Scientist: How does a binder grip a helical surface where acidic side chains lie among leucines and basic residues? The target is a DUF3253 domain-containing protein, and its partner is a 78-residue minibinder.

Target sequence: MVSEEDARRRQKASLDELILELTEERGADKTVCPSEVARAKRKENWQQLMGEIRVRAVKLADAGQIAIYRKGKPVDPHDFKGVYRLGLPDTE

Starting binder: MSKKEQADKVAREILKVSKNKRLRRIVRRYLRAGIDGWYEARAYLLRRAKAEYDFSDREKELIDKLIKLFEELAKEEQ

Here is the predicted structure of the unmutated complex.
């Protein structure tokens, strides 16, 4: 559970910052649901962020900062469908 | 030297002295070009790592120094 101060900080952060912070916090061998990013950014109407989160996740994965996972395995960020999760790249 | 330059120097020293994968990843992500800022989040992540591992005295000194520098940089971030 994060403090109220950290929660307020997260609401002001960009989606990139949140994706990077949350995947680092979750650590190796674990993943973050995109809805966790959305809910950290916004208390209301967070579902509206899901499209943007996917765009930012693809860019961060292309930059080698995260990996996109399906069913516990990394996938091509430019060629996947359905439910996905965010995590640290395997090269860590 | 600037606070940013001081933070970069401390971060590079951490990479020289520490073998801890989590700490090194936090530091490498900070030093990677193209992503500036996030100093409050970086300080938070360093505090988390410090609490989870039994670092050496030298590592603790460097982590504390970097946290302080990130907190100062966060105040300058506007």
């Amino acid at each position: 559970m994060v403090s109220e101060e950290d929660a307020r900080r997260r609401q002001k952060a960009s989606l990139d910052e949140l994706i990077l912070e949350l995947t680092e916090e979750r650590g190796a061998d674990k993943t973050v649901c995109p809805s966790e990013v959305a809910r950290a950014k916004r208390k209301e109407n967070w579902q509206q962020l899901m499209g943007e989160i996917r765009v930012r996740a693809v860019k961060l994965a292309d930059a080698g900062q995260i990996a996109i996972y399906r069913k516990g395995k990394p996938v091509d960020p430019h060629d996947f469908k359905g439910v996905y999760r965010l995590g640290l790249p395997d090269t860590e | 030297m600037s606070k940013k330059e001081q933070a970069d120097k401390v971060a590079r020293e951490i990479l020289k002295v520490s073998k801890n994968k989590r700490l090194r990843r936090i530091v490498r992500r900070y030093l990677r070009a193209g992503i500036d800022g996030w100093y409050e989040a970086r300080a938070y992540l360093l505090r988390r790592a410090k609490a989870e591992y039994d670092f050496s005295d030298r590592e603790k000194e460097l982590i504390d120094k970097l946290i302080k520098l990130f907190e100062e940089l966060a105040k300058e971030e506007q």

Colleague: It has to make up for the water it displaces from those charged groups. All structures and outcomes here are computed predictions, not assay results.

Scientist: In the first round, are R25M and R32Q together gain-of-affinity substitutions?

Colleague: No, predicted affinity falls. In binder helix 2, Arg25 forms salt bridges with target Glu24 and Glu92, while Arg32 hydrogen-bonds to the target backbone at Ala63 and Gly64. The variant has no reliable pose. Losing positive charge may hurt, but neither substitution is isolated.

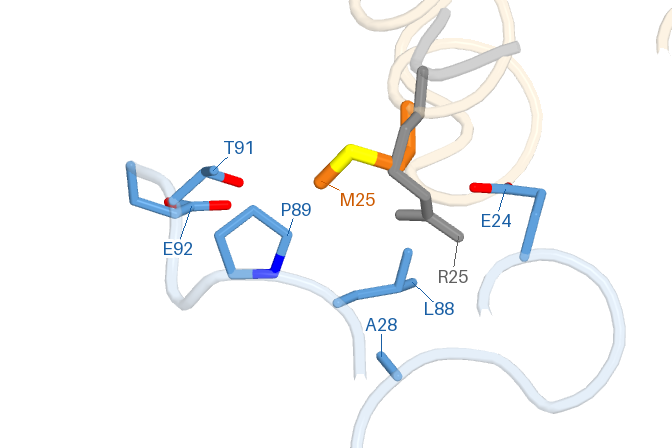
R25M near target Glu24, Leu88 and Glu92, with the old side chain gray, the new one orange and target residues blue. Each close-up shows one of several predicted models, with close polar atoms joined by dashes; some don't hold up in repeat predictions, and the text doesn't count them.

Scientist: What does R22H do to affinity?

Colleague: Predicted affinity stays about level. In helix 2, binder Arg22 hydrogen-bonds to the backbone of target Glu25, whereas histidine bonds to target Glu24, apparently an even trade. The start remains our working design, the best so far.

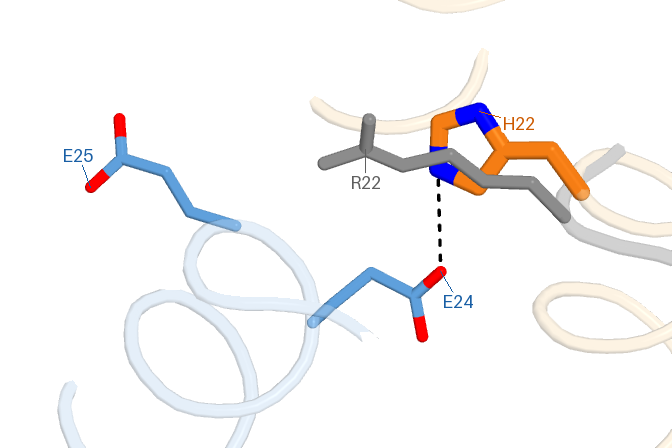
R22H beside target Glu24 and Glu25.

Scientist: Assess what R25Y with Y44H does to binding.

Colleague: Predicted binding suffers. Tyrosine cannot reproduce binder Arg25's salt bridges, and the shorter histidine may miss the hydrogen bond that Tyr44, in binder helix 3, makes to target Glu25. With no dependable pose, both explanations are inferences.

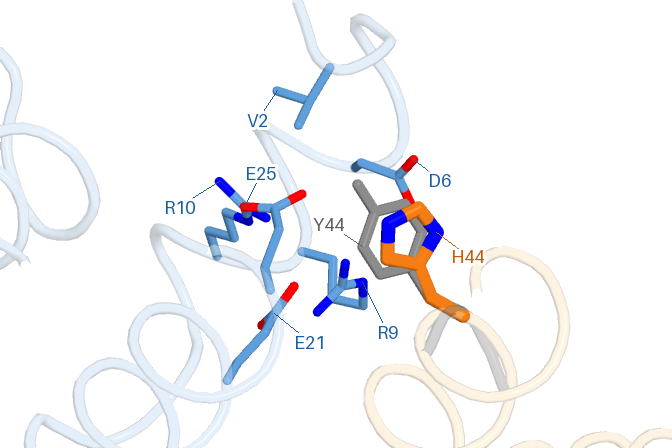
Y44H laid onto the earlier pose, near target Asp6, Arg9 and Glu25.

Scientist: Label R32K with W38P as gain, loss or neutral.

Colleague: A predicted loss. Binder Trp38 lies in a loop against target Asp16, Glu17 and Leu20. Proline offers less surface and constrains the backbone, while lysine has fewer hydrogen-bond donors than binder Arg32. Either could matter, and the new contacts are uncertain.

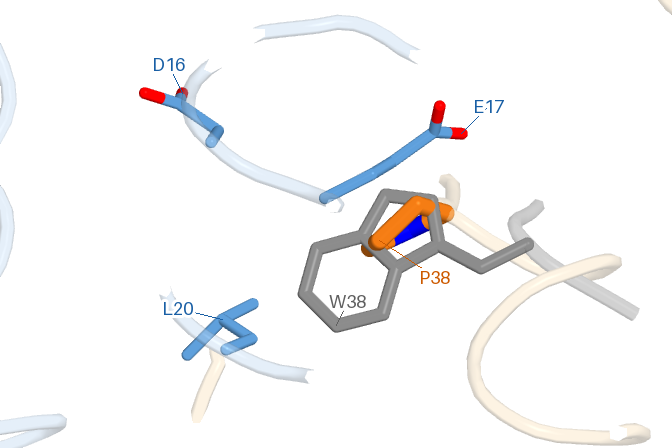
W38P near target Asp16, Glu17 and Leu20.

Scientist: If we swap in R25M and I26L, does the binder hold on differently?

Colleague: Yes, it is predicted to lose hold. Binder Arg25 and Ile26 both rest against target Glu24, and the variant cannot be placed confidently. Suspicion again falls on the lost charge, though leucine's different branching could contribute.

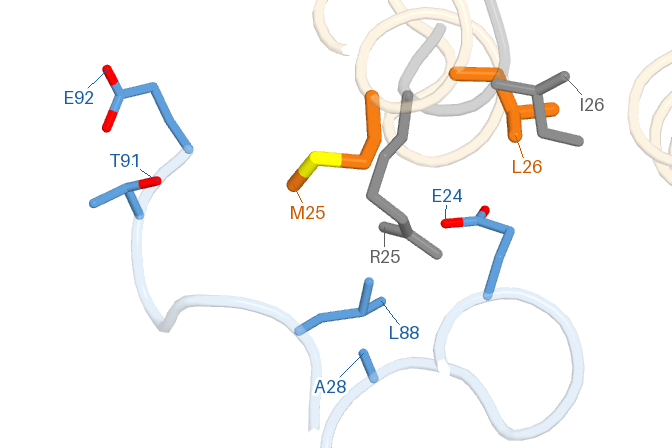
R25M and I26L near target Glu24, Leu88 and Glu92.

Scientist: Does E52K bind more tightly or more loosely than the working design?

Colleague: More tightly, by prediction, so it is carried forward. Binder Glu52, in helix 3, has no steady contact, and lysine only grazes target Glu25. Reversing the charge plausibly suits this acidic neighborhood. The pose also shifts: binder Trp38 leaves target Glu17 and Leu20 for Lys59 and Ala63, and gains a hydrogen bond to target Asp16.

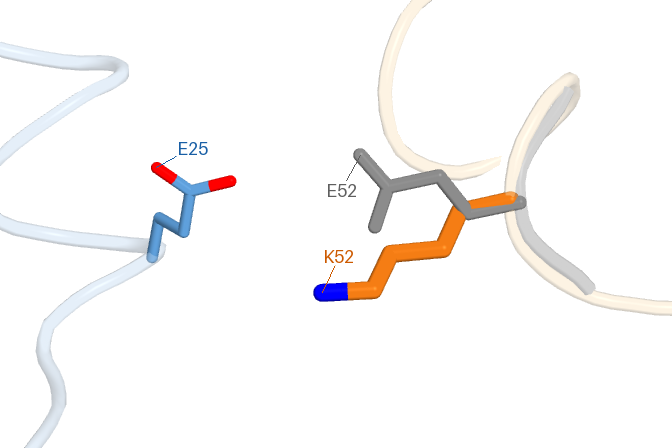
E52K near target Glu25, with the old binder laid onto the new pose.

Scientist: Are R25K and R48L a gain for this new working design?

Colleague: No, they reduce predicted affinity. Binder Lys25 keeps the salt bridge to target Glu24 but lacks arginine's hydrogen bond to that residue's backbone and its packing against target Leu88. In helix 3, binder Leu48 retains contact with target Arg9 and Glu21. Charge alone may be insufficient at position 25, though the pairing leaves that open.

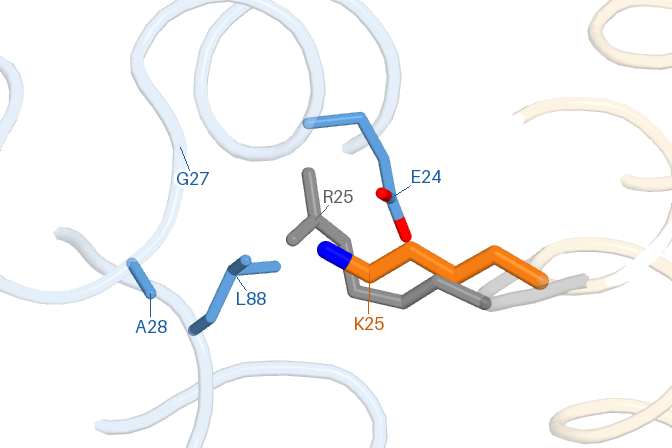
R25K near target Glu24 and Leu88.

Scientist: What do E40D and L45A do to affinity?

Colleague: They reduce it sharply in the prediction. In binder helix 3, Glu40 only brushes target Glu17, whereas Leu45 sits against target Leu20 and Glu21. No credible pose emerges, but alanine could leave a gap in that packing.

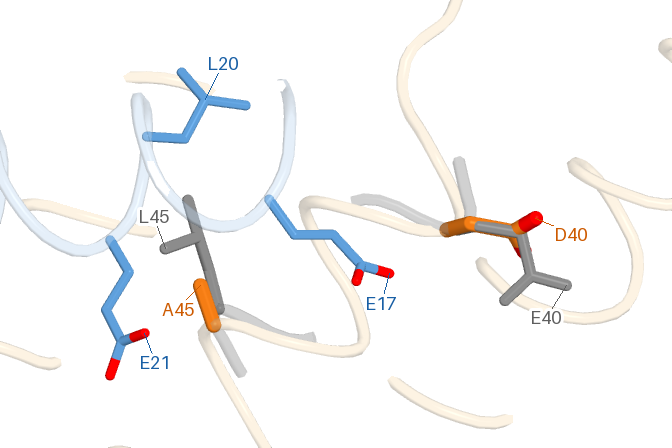
L45A and E40D near target Glu17, Leu20 and Glu21.

Scientist: Assess the effect of R29W on binding.

Colleague: Predicted binding suffers badly. Binder Arg29, in helix 2, pairs with target Glu24 and hydrogen-bonds to the backbone of target Gln65. A bulky, neutral ring probably cannot serve both partners, and its placement is unresolved.

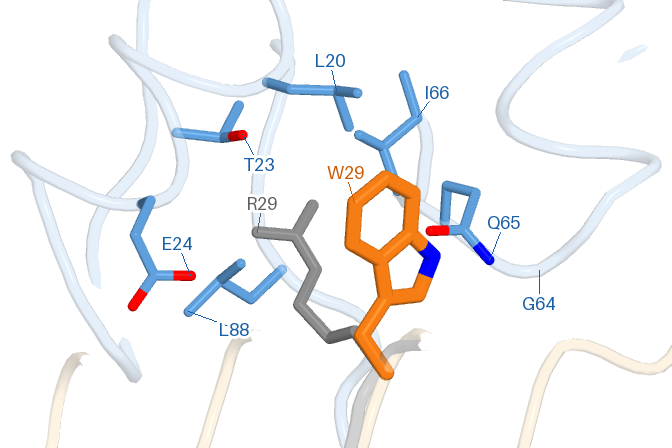
R29W laid onto the earlier pose, near target Leu20, Glu24 and Gln65.

Scientist: Is R22H with W38K a gain, a loss or neutral?

Colleague: A large predicted loss. Binder Arg22 hardly reaches the target, while Trp38 lies across target Asp16, Lys59, Leu60 and Ala63. Since R22H alone is neutral in the starting design, W38K is the likelier cause. There is no trustworthy pose, but it removes a broad ring and may put positive charge near target Lys59.

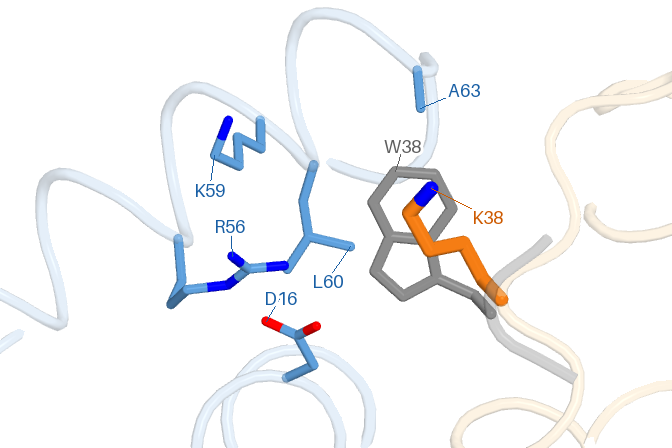
W38K laid onto the earlier pose, near target Asp16, Lys59, Leu60 and Ala63.

Scientist: With R42Y and L45Y, does the binder hold on differently?

Colleague: Yes, its predicted hold is far weaker. Binder Arg42, in helix 3, hydrogen-bonds to target Gln65, and binder Leu45 meets target Leu20 and Glu21. The tyrosines might break that bond or crowd that packing, though their positions are uncertain.

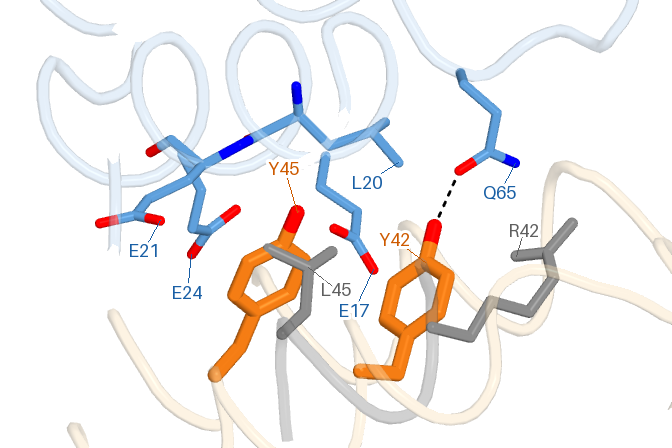
L45Y and R42Y near target Leu20, Glu21 and Gln65.

Scientist: Does R48L with K52N bind more tightly or more loosely?

Colleague: More loosely, as modelled. Binder position 48 moves from target Arg9 and Glu21 to Glu25, while binder Asn52 makes no steady contact. The pose shifts, returning binder Trp38 to target Glu17 and Leu20. This suggests that binder Lys52 helps set the pose, without proving it.

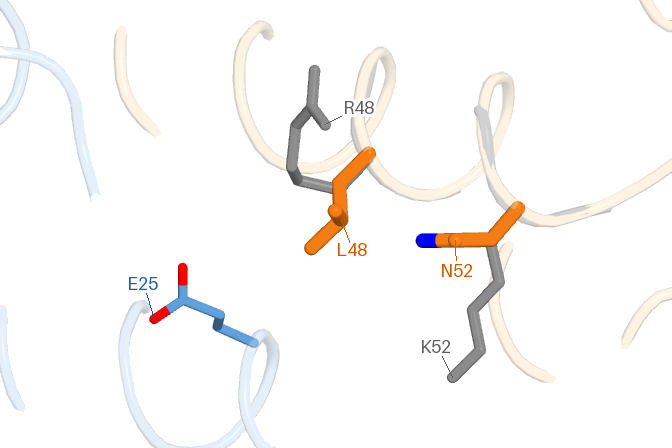
R48L and K52N near target Glu25, with the old binder laid onto the new pose.

Scientist: Is A41R a gain-of-affinity substitution?

Colleague: No, predicted affinity drops steeply. Binder Ala41, in helix 3, sits against target Glu17. Arginine would complement that charge, yet yields no convincing pose. There is probably too little room for it.

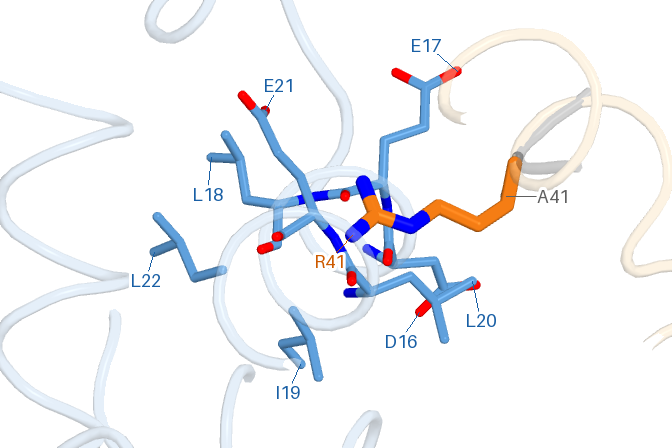
A41R laid onto the earlier pose, near target Asp16, Glu17 and Leu20.

Scientist: What do R32K and A33N do to affinity?

Colleague: They raise predicted affinity, and both join the working design. In helix 2, binder Ala33 only skims target Gln65, whereas asparagine settles against target Gly64. Binder position 32 stays marginal, near target Thr91. The added packing may help, but polar contacts disappear elsewhere, including binder Trp38's hydrogen bond to target Asp16, so contacts explain the gain only partly.

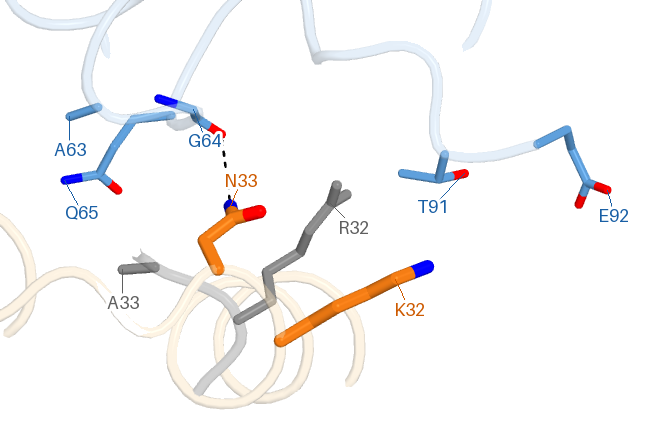
A33N and R32K near target Gly64, Gln65 and Thr91.

Scientist: Assess how W38T affects binding.

Colleague: Computed binding suffers greatly. Threonine touches target Gln65 but abandons the patch formed by target Asp16, Lys59, Leu60 and Ala63. This round isolates the position and suggests that tryptophan's broad surface matters even without its hydrogen bond.

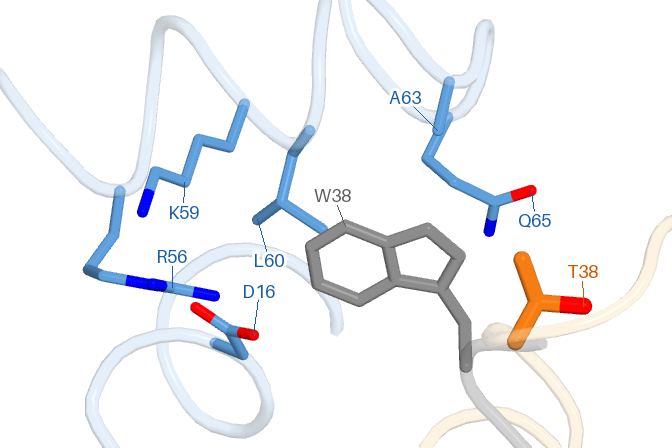
W38T near target Asp16, Lys59, Leu60, Ala63 and Gln65.

Scientist: Label R29Q as gain, loss or neutral.

Colleague: A predicted loss. Glutamine gives up the salt bridge to target Glu24 and scarcely reaches target Gly64 and Pro89. Binder Ile26 also loses its packing on target Glu24. Arginine's charge and reach both seem useful.

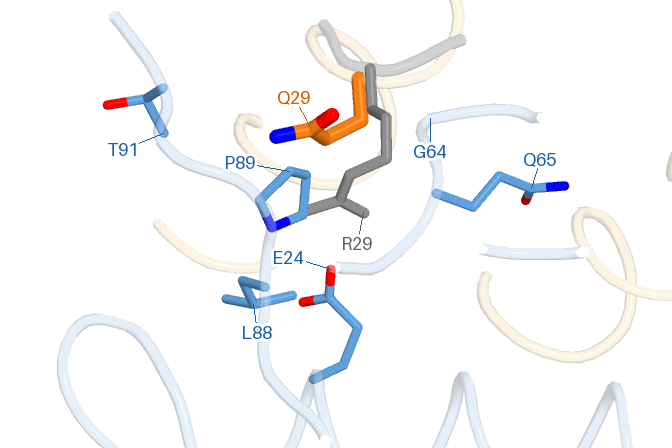
R29Q near target Glu24, Gly64 and Pro89.

Scientist: If we swap in R29W and E40H, does the hold change?

Colleague: Yes, it is predicted to weaken greatly. Binder Trp29 hydrogen-bonds to the backbone of target Gly64 and lies against target Gln65 and Pro89, while binder His40 bonds to target Glu17. These contacts apparently cannot replace the salt bridge to target Glu24, consistent with R29W alone.

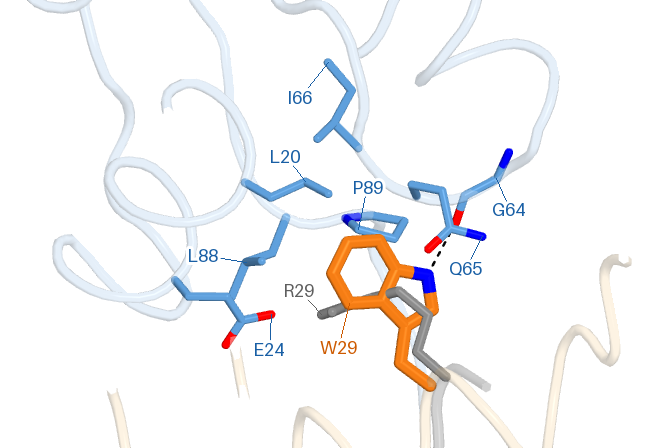
R29W near target Glu24, Gly64, Gln65 and Pro89.

Scientist: Does Y30W with R48V bind more tightly or more loosely?

Colleague: Much more tightly, by prediction, and both are kept. Binder Tyr30, in helix 2, has no lasting contact, but tryptophan hydrogen-bonds to target Gln65. Binder Val48 keeps the packing on target Arg9 and Glu21 without placing a like charge beside Arg9. Binder Tyr44 also gains contact with target Arg9, and binder Lys52 forms a salt bridge with target Glu25. Relieved repulsion may help, but both variants containing R48L fare worse, so neither substitution gets sole credit.

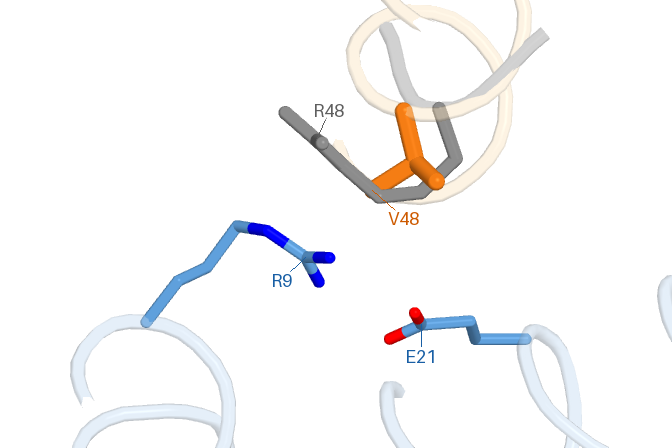
R48V beside target Arg9 and Glu21.

Scientist: Which design is best overall?

Colleague: The one carrying Y30W, R32K, A33N, R48V and E52K. It is predicted to bind far better than the start, with a confidently modelled interface.

Final binder: MSKKEQADKVAREILKVSKNKRLRRIVRRWLKNGIDGWYEARAYLLRVAKAKYDFSDREKELIDKLIKLFEELAKEEQ

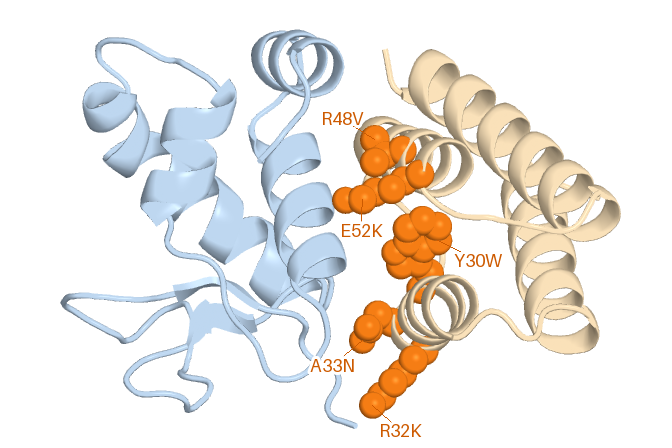
The final complex, with the target pale blue, the binder pale orange and side chains that differ from the start as orange spheres.

Scientist: So what does this target want from a binder?

Colleague: The predictions most clearly favor three binder features: a long cation, Arg29, reaching target Glu24; a broad aromatic, Trp38, over target Asp16, Lys59, Leu60 and Ala63; and a small residue, Ala41, against target Glu17. They also favor lysine over glutamate at binder position 52, near target Glu25.

Paired substitutions give more tentative support to binder Arg25 for target Glu24 and Glu92, a medium aliphatic Leu45 for target Leu20, and a compact, neutral Val48 beside target Arg9. The same goes for binder Trp30 and Asn33, which hydrogen-bond to the target loop at Gln65 and Gly64.

In the binder, the predictions argue against neutralizing Arg29, shrinking Trp38, or forcing a large side chain into position 41, even one whose charge complements the target.